The target was a response regulator transcription factor from Cytophagales, and its sequence may represent just one domain of the protein.

Target sequence: MPDKITSREMQILNLIANEHTIEQIAEKLQISISTVESHRRNMFRKTGVKSVVGLIKEAIKQNWISIEST

The site was mostly helical, a stretch of hydrophobic side chains bordered by charged residues and loops. The starting design was a helical minibinder of 82 residues.

Starting sequence: SNEEEEDEEERDRKELKYIAKVAFLIIRLFKLKKKLGNDPEGKEEYKEIESFLDRMDDSPDPKKLYKELKKFIKEIKKKLKQ

The two are predicted to dock like this:
């Protein structure tokens, strides 16, 4: 079966959406920066996107992050 | 670890840093585009954001993209204040 985006990968996307740096993400999730990079690579692989723009378009389409403004 | 492995890890960390910065700015642009989609006075800026995102869709260099995003967002915000 194709791999699905994990809850950890969604956590990373949502922390980015809230202006966290990679260092802050690693600290908050208690993982290494290398592990954050592994998650980033896995997200690109699982979605088939080739760019950051493509990843964010997919994340919005799939509702992994919210762009709704209240 | 050897010198080549350390250089590769540092390159990956620098790229990841810019990927995160770019992702945040792209999310801001999508939020702005959505807000403008229901605003007749924002039609031109809506189209500009859409065109910019399409041009940047295949950009592989996140550091370059970050610089262009910062410049573009600054210009769009200036236009929307008028």
């Amino acid at each position: 079966m194709p791999d699905k985006i994990t809850s950890r990968e969604m956590q990373i996307l949502n922390l980015i959406a809230n202006e966290h740096t990679i260092e802050q993400i690693a600290e908050k999730l208690q993982i290494s920066i290398s592990t954050v990079e592994s998650h980033r690579r896995n997200m690109f692989r699982k979605t088939g996107v080739k760019s950051v723009v493509g990843l964010i378009k997919e994340a919005i389409k799939q509702n992994w992050i919210s762009i709704e403004s209240t | 670890s050897n010198e080549e492995e350390e250089d590769e890890e540092e390159r990956d960390r620098k790229e990841l840093k810019y990927i995160a910065k770019v992702a945040f700015l792209i999310i801001r642009l999508f939020k702005l585009k959505k807000k403008l989609g229901n605003d007749p006075e924002g039609k031109e800026e809506y189209k500009e954001i859409e065109s910019f995102l399409d041009r940047m869709d295949d950009s592989p260099d996140p550091k370059k993209l970050y610089k262009e995003l910062k410049k573009f967002i600054k210009e769009i915000k200036k236009k929307l204040k008028q």

Its first helix lay along the site and made most of the contacts, while its second reached target S51, V53 and K57. All structures here were computed, and each verdict came from predicted interface scores, not measured affinities. Substitutions were always in the binder, and each variant was built on and compared with the best design so far, called the template.

Against the target, the R13→Y + V22→L + F24→I + I27→L variant was predicted to perform far worse than the template. The binder shifted, and its L16 lost target V36, E37 and R40. Binder positions 24 and 27 both left target A17, and position 22 left V52. The displacement could not be pinned on any one substitution.

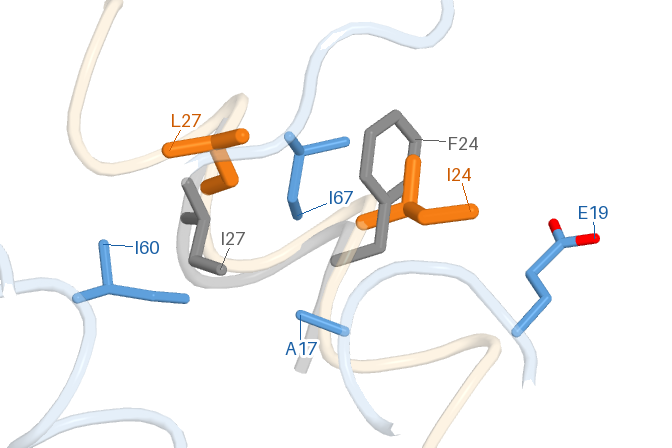
I27→L and F24→I near target A17, E19, I60 and I67, with the old binder laid onto the new pose, old side chains gray, new ones orange and target residues blue. The close-ups each come from a single predicted structure, whose polar contacts are dashed; the discussion ignores those that don't recur across predictions.

Next came R13→H + L16→D + F24→A, and the predicted call was reduced binding. Leucine 16 had rested against target I22, V36, E37 and R40. Aspartate formed a salt bridge with R40 and a hydrogen bond to the I22 backbone, but gave up V36 and E37. Binder H13 lost target I33, and A24 lost I16 and A17. The polar gains apparently did not repay the lost packing.

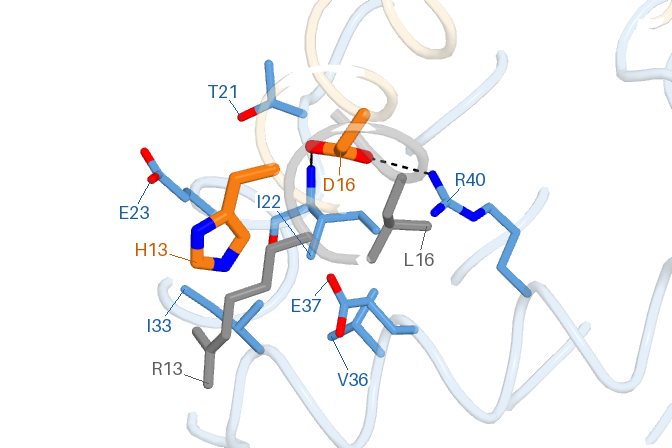
L16→D and R13→H beside target I22, I33, V36, E37 and R40.

When R13→V + I26→W + D57→L was examined, predicted binding was greatly diminished. No reliable pose emerged, so there were no new contacts to explain the result. Leucine could not have kept the aspartate's salt bridge to target K57, and tryptophan may have been too bulky where isoleucine had met target V52, V53 and I56.

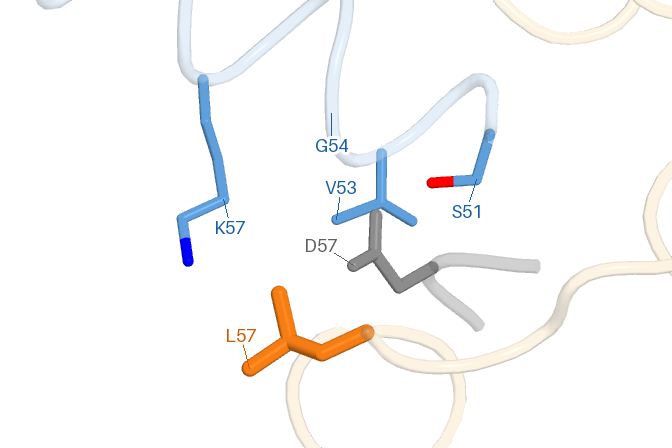
D57→L with target S51, V53, G54 and K57.

The L16→Y + A23→V + K34→Y variant was predicted to fare far worse than the template. Tyrosine 16 left target V36, E37 and R40 for I16, T21 and the H20 backbone, suggesting that its ring did not fit the leucine's place. Binder V23 added target I16, while Y34 gave up a salt bridge to target E68.

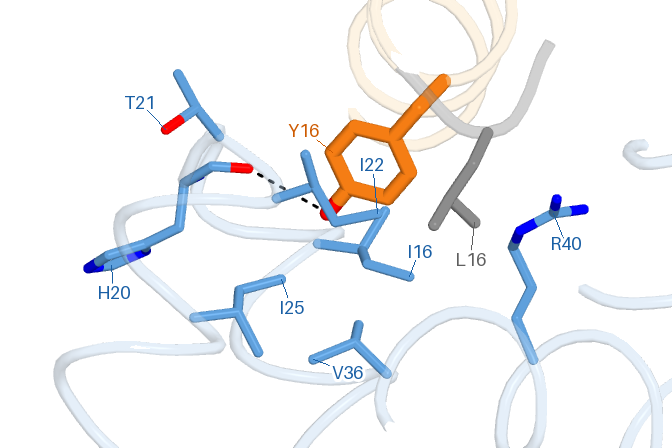
L16→Y among target I16, H20, T21, I22, V36 and R40.

For D57→E, the predicted call was enhanced binding. This second-helix position kept its backbone hydrogen bond to target S51 and its salt bridge to target K57. It now also lay against that lysine instead of V53, which binder L65 picked up. The extra methylene probably let the acid meet the lysine more comfortably. This variant became the template.

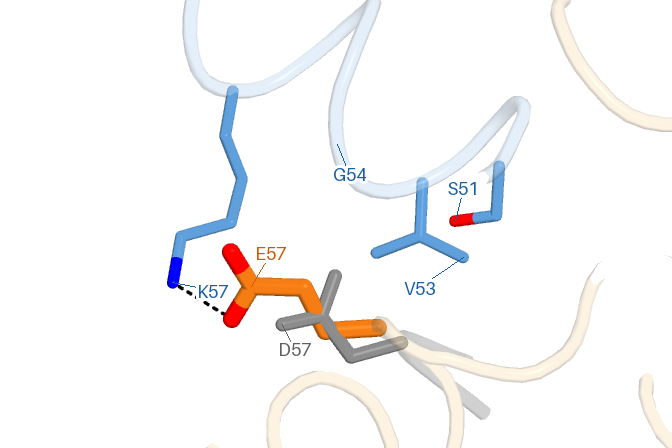
D57→E near target S51, V53 and K57.

With L16→M, modelled binding was sharply diminished. Methionine still touched target I22, E37 and R40 but missed V36, and a salt bridge that the template made between binder D12 and target R41 disappeared. So large a cost for a conservative substitution suggested that leucine's branched shape mattered as well as its hydrophobicity.

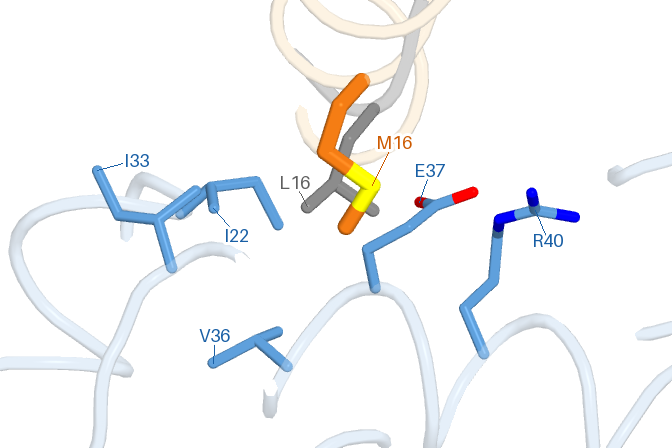
L16→M beside target I22, V36, E37 and R40.

The F24→T variant was predicted to perform worse than the template. Phenylalanine had covered target A17 and E19, whereas threonine reached only E19. Binder R28 gained a salt bridge to E19, but this apparently did not make up for uncovering A17.

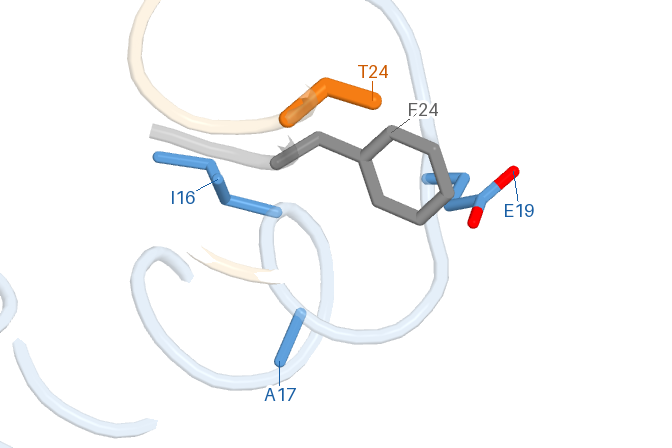
F24→T near target I16, A17 and E19.

Next was L16→V + I27→L + E57→H + L65→V, for which the prediction was much weaker binding. The shorter V16 lost target V36 and R40, H57 lost the salt bridge to target K57, and V65 only grazed target V53. Binder L27 kept the isoleucine's partners and added target I60, so the visible damage lay mainly elsewhere.

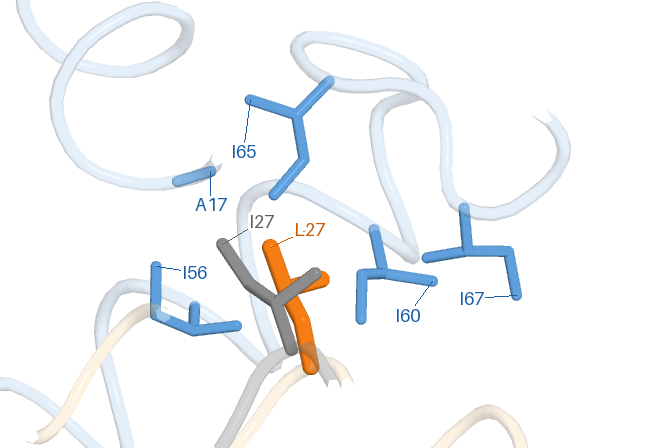
I27→L among target A17, I56, I60 and I65.

When K17→L + M56→F + P60→L was examined, expected binding fell steeply. All three positions were marginal to the interface before and after, so their own contacts did not explain the drop. Elsewhere, binder D54 lost its salt bridge to target K57 and L65 left target V53, perhaps because the second helix and its adjoining loop were disturbed.

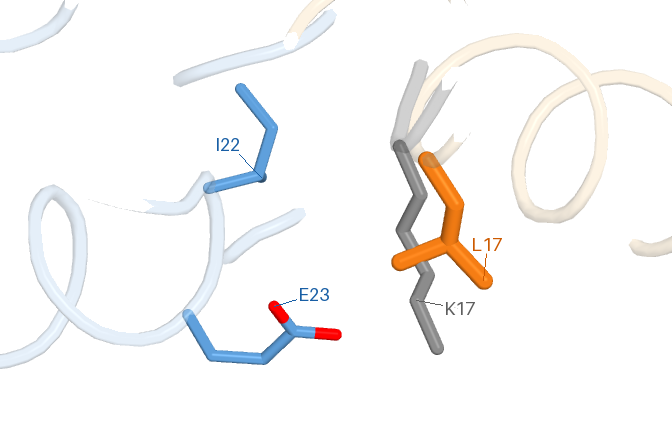
K17→L near target I22 and E23.

Against the target, L16→A + A23→V + F24→W was predicted to do far worse than the template. Alanine 16 kept only target E37 of the leucine's four partners. Binder V23 added target I16 and V52, and W24 hydrogen-bonded to the I16 backbone but lost A17. The extra bulk did not appear to compensate for the gap at position 16.

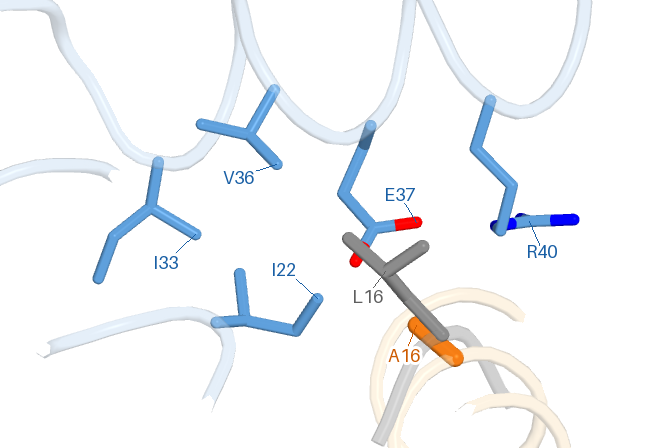
L16→A with target I22, V36, E37 and R40.

For V22→S + F24→D + I26→L + I27→T, the predicted call was a large loss of binding. Binder L26 preserved its predecessor's contacts, but S22 nearly let go of target V52, T27 lost target I56 and I65, and D24 set a negative charge beside target E19. Three polar groups on a hydrophobic face probably cost both packing and desolvation energy.

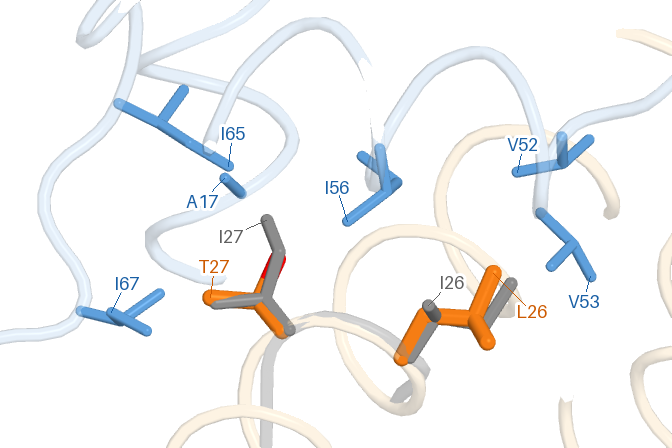
I27→T and I26→L near target A17, V52, V53, I56 and I65.

With K34→Y + E57→K + D58→A, computed binding was diminished. Position 57 kept its backbone hydrogen bond, but now placed a positive charge near target K57, a likely source of repulsion. Binder Y34 lay against target I67 and E68, and position 58 lost its faint touch on target K50 and S51.

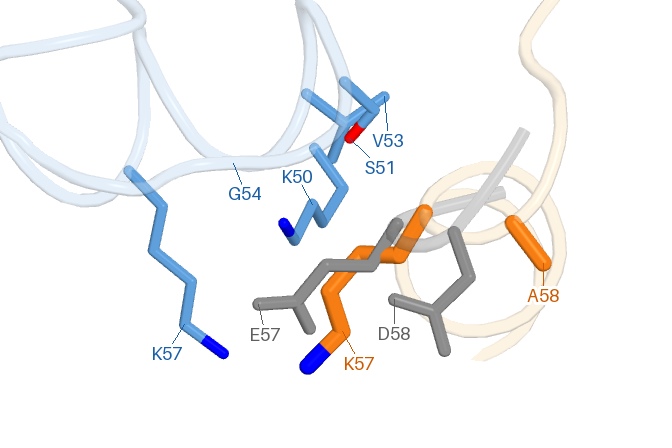
E57→K and D58→A near target K50, S51, V53 and K57.

The F24→N variant was predicted to perform far worse than the template. Like threonine, asparagine kept target E19, lost A17 and was accompanied by the salt bridge from binder R28. The contacts did not explain its larger penalty, though an amide is a poorer stand-in for a hydrophobic ring.

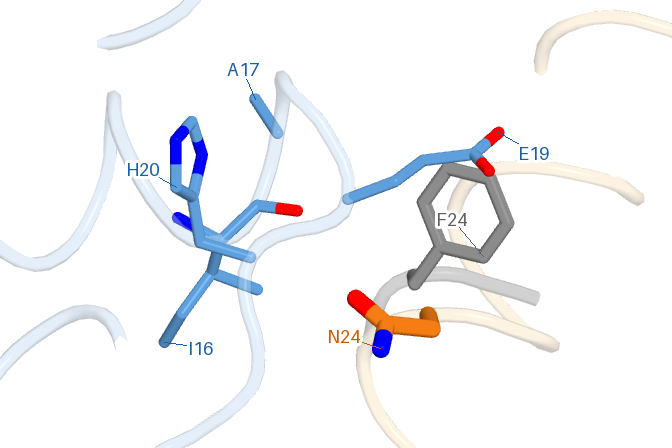
F24→N beside target I16, A17, E19 and H20.

S59→D followed, and the prediction was essentially unchanged binding. Either side chain at this loop position only brushed target S51, and a new contact between binder D58 and target K50 brought no clear benefit. The template was retained.

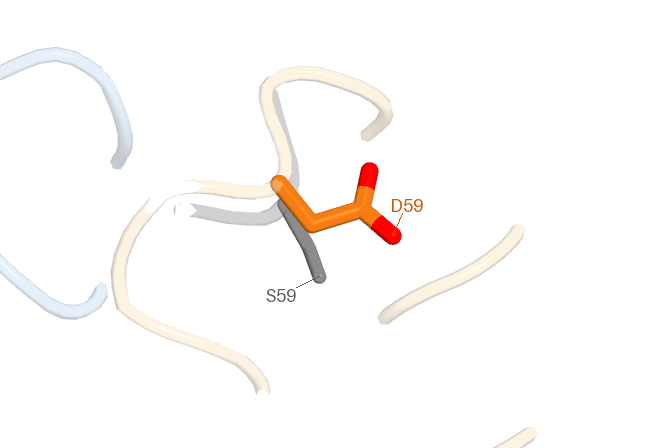
S59→D, with no target residue close enough to be drawn.

When L16→M + F24→T + S59→N was examined, predicted binding was greatly diminished. M16 again missed target V36 and T24 again missed target A17, while N59 stayed peripheral. The result agreed with the separate penalties for the first two substitutions.

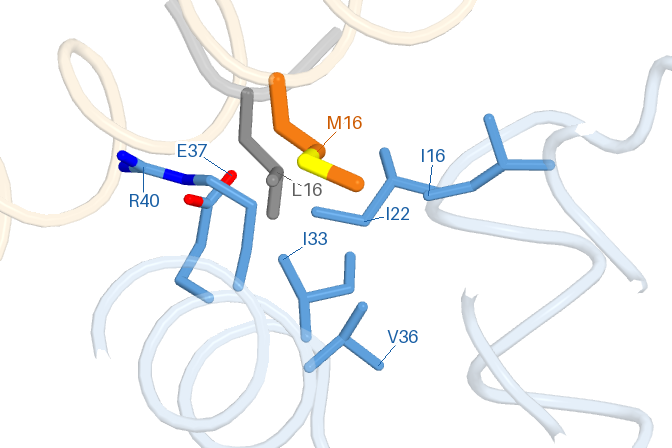
L16→M near target I16, I22, V36, E37 and R40.

The L16→A + F24→Y + E57→D variant was predicted to fare worse than the template. A16 only grazed target E37, Y24 lost target A17 despite its ring, and D57 made no lasting contact. The contacts did not show why this cost less than the earlier variant carrying alanine 16.

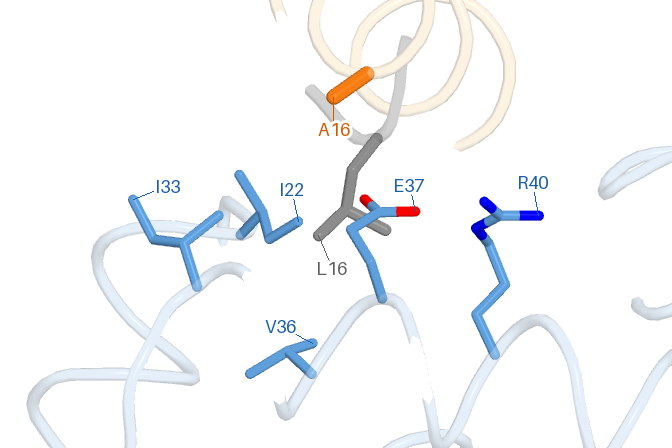
L16→A beside target I22, V36, E37 and R40.

For D12→R + I19→F + M56→A, the predicted call was stronger binding. Isoleucine 19 had touched target R40 and V52, and phenylalanine kept both while reaching I16, F44 and L55. Binder R12 made no stable contact, giving up the bridge to target R41 but removing an acid from beside E37, and A56 remained marginal. Filling the hydrophobic pocket was the likeliest reason for the gain, though F19 was not tested alone. All three substitutions entered the template.

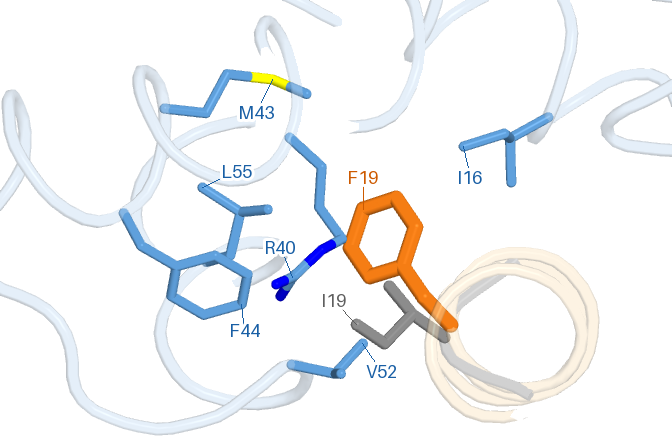
I19→F among target I16, R40, F44, V52 and L55.

With E15→R + I26→T + F30→Y + K31→R, predicted binding was enhanced. Position 15, previously unengaged, formed a salt bridge with target E37 despite lying near R40. Binder R31 kept target I67 and added a hydrogen bond to the A17 backbone. T26 still met target V53 and I56, and Y30 still met I56, K57 and I60. Binder R12 also settled against target S34 and E37, and F19 reached M43. The new polar links may have helped, but no substitution was isolated. All four were carried forward.

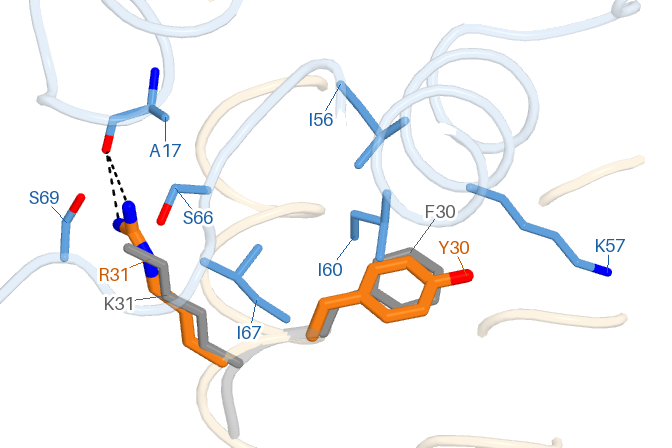
F30→Y and K31→R near target A17, I56, K57, I60 and I67.

That variant was the best overall, with a confidently modelled interface and far better predicted binding than the start. It carried D12→R + E15→R + I19→F + I26→T + F30→Y + K31→R + M56→A + D57→E.

Final sequence: SNEEEEDEEERRRKRLKYFAKVAFLTIRLYRLKKKLGNDPEGKEEYKEIESFLDRAEDSPDPKKLYKELKKFIKEIKKKLKQ

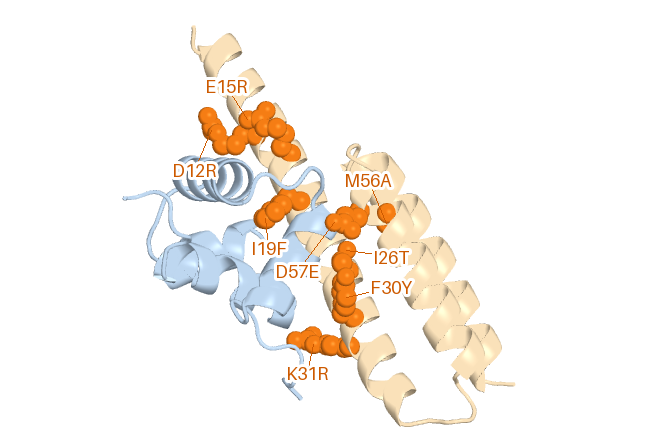
The whole final complex, with the target pale blue, the binder pale orange and side chains that differ from the start as orange spheres.

Taken together, the predictions favored a binder whose first helix presented a closely fitted hydrophobic face. Position 16 called for leucine against target I22, V36, E37 and R40, and position 24 for phenylalanine over target I16, A17 and E19. Every variant replacing either did worse, and single substitutions supported both preferences. On evidence from combined substitutions, the predictions also favored phenylalanine 19 in the pocket around target F44, V52 and L55. The best design kept V22, A23 and I27 against target V52, I56 and I65, and accommodated threonine at 26 and tyrosine at 30.

Around that core, the predictions favored glutamate 57 beside target K57 and, less certainly, arginines at 12 and 15 near target E37 and at 31 near the A17 backbone. They argued against reshaping leucine 16, putting small polar residues at 24, losing the acid at 57, or trading core packing for a salt bridge.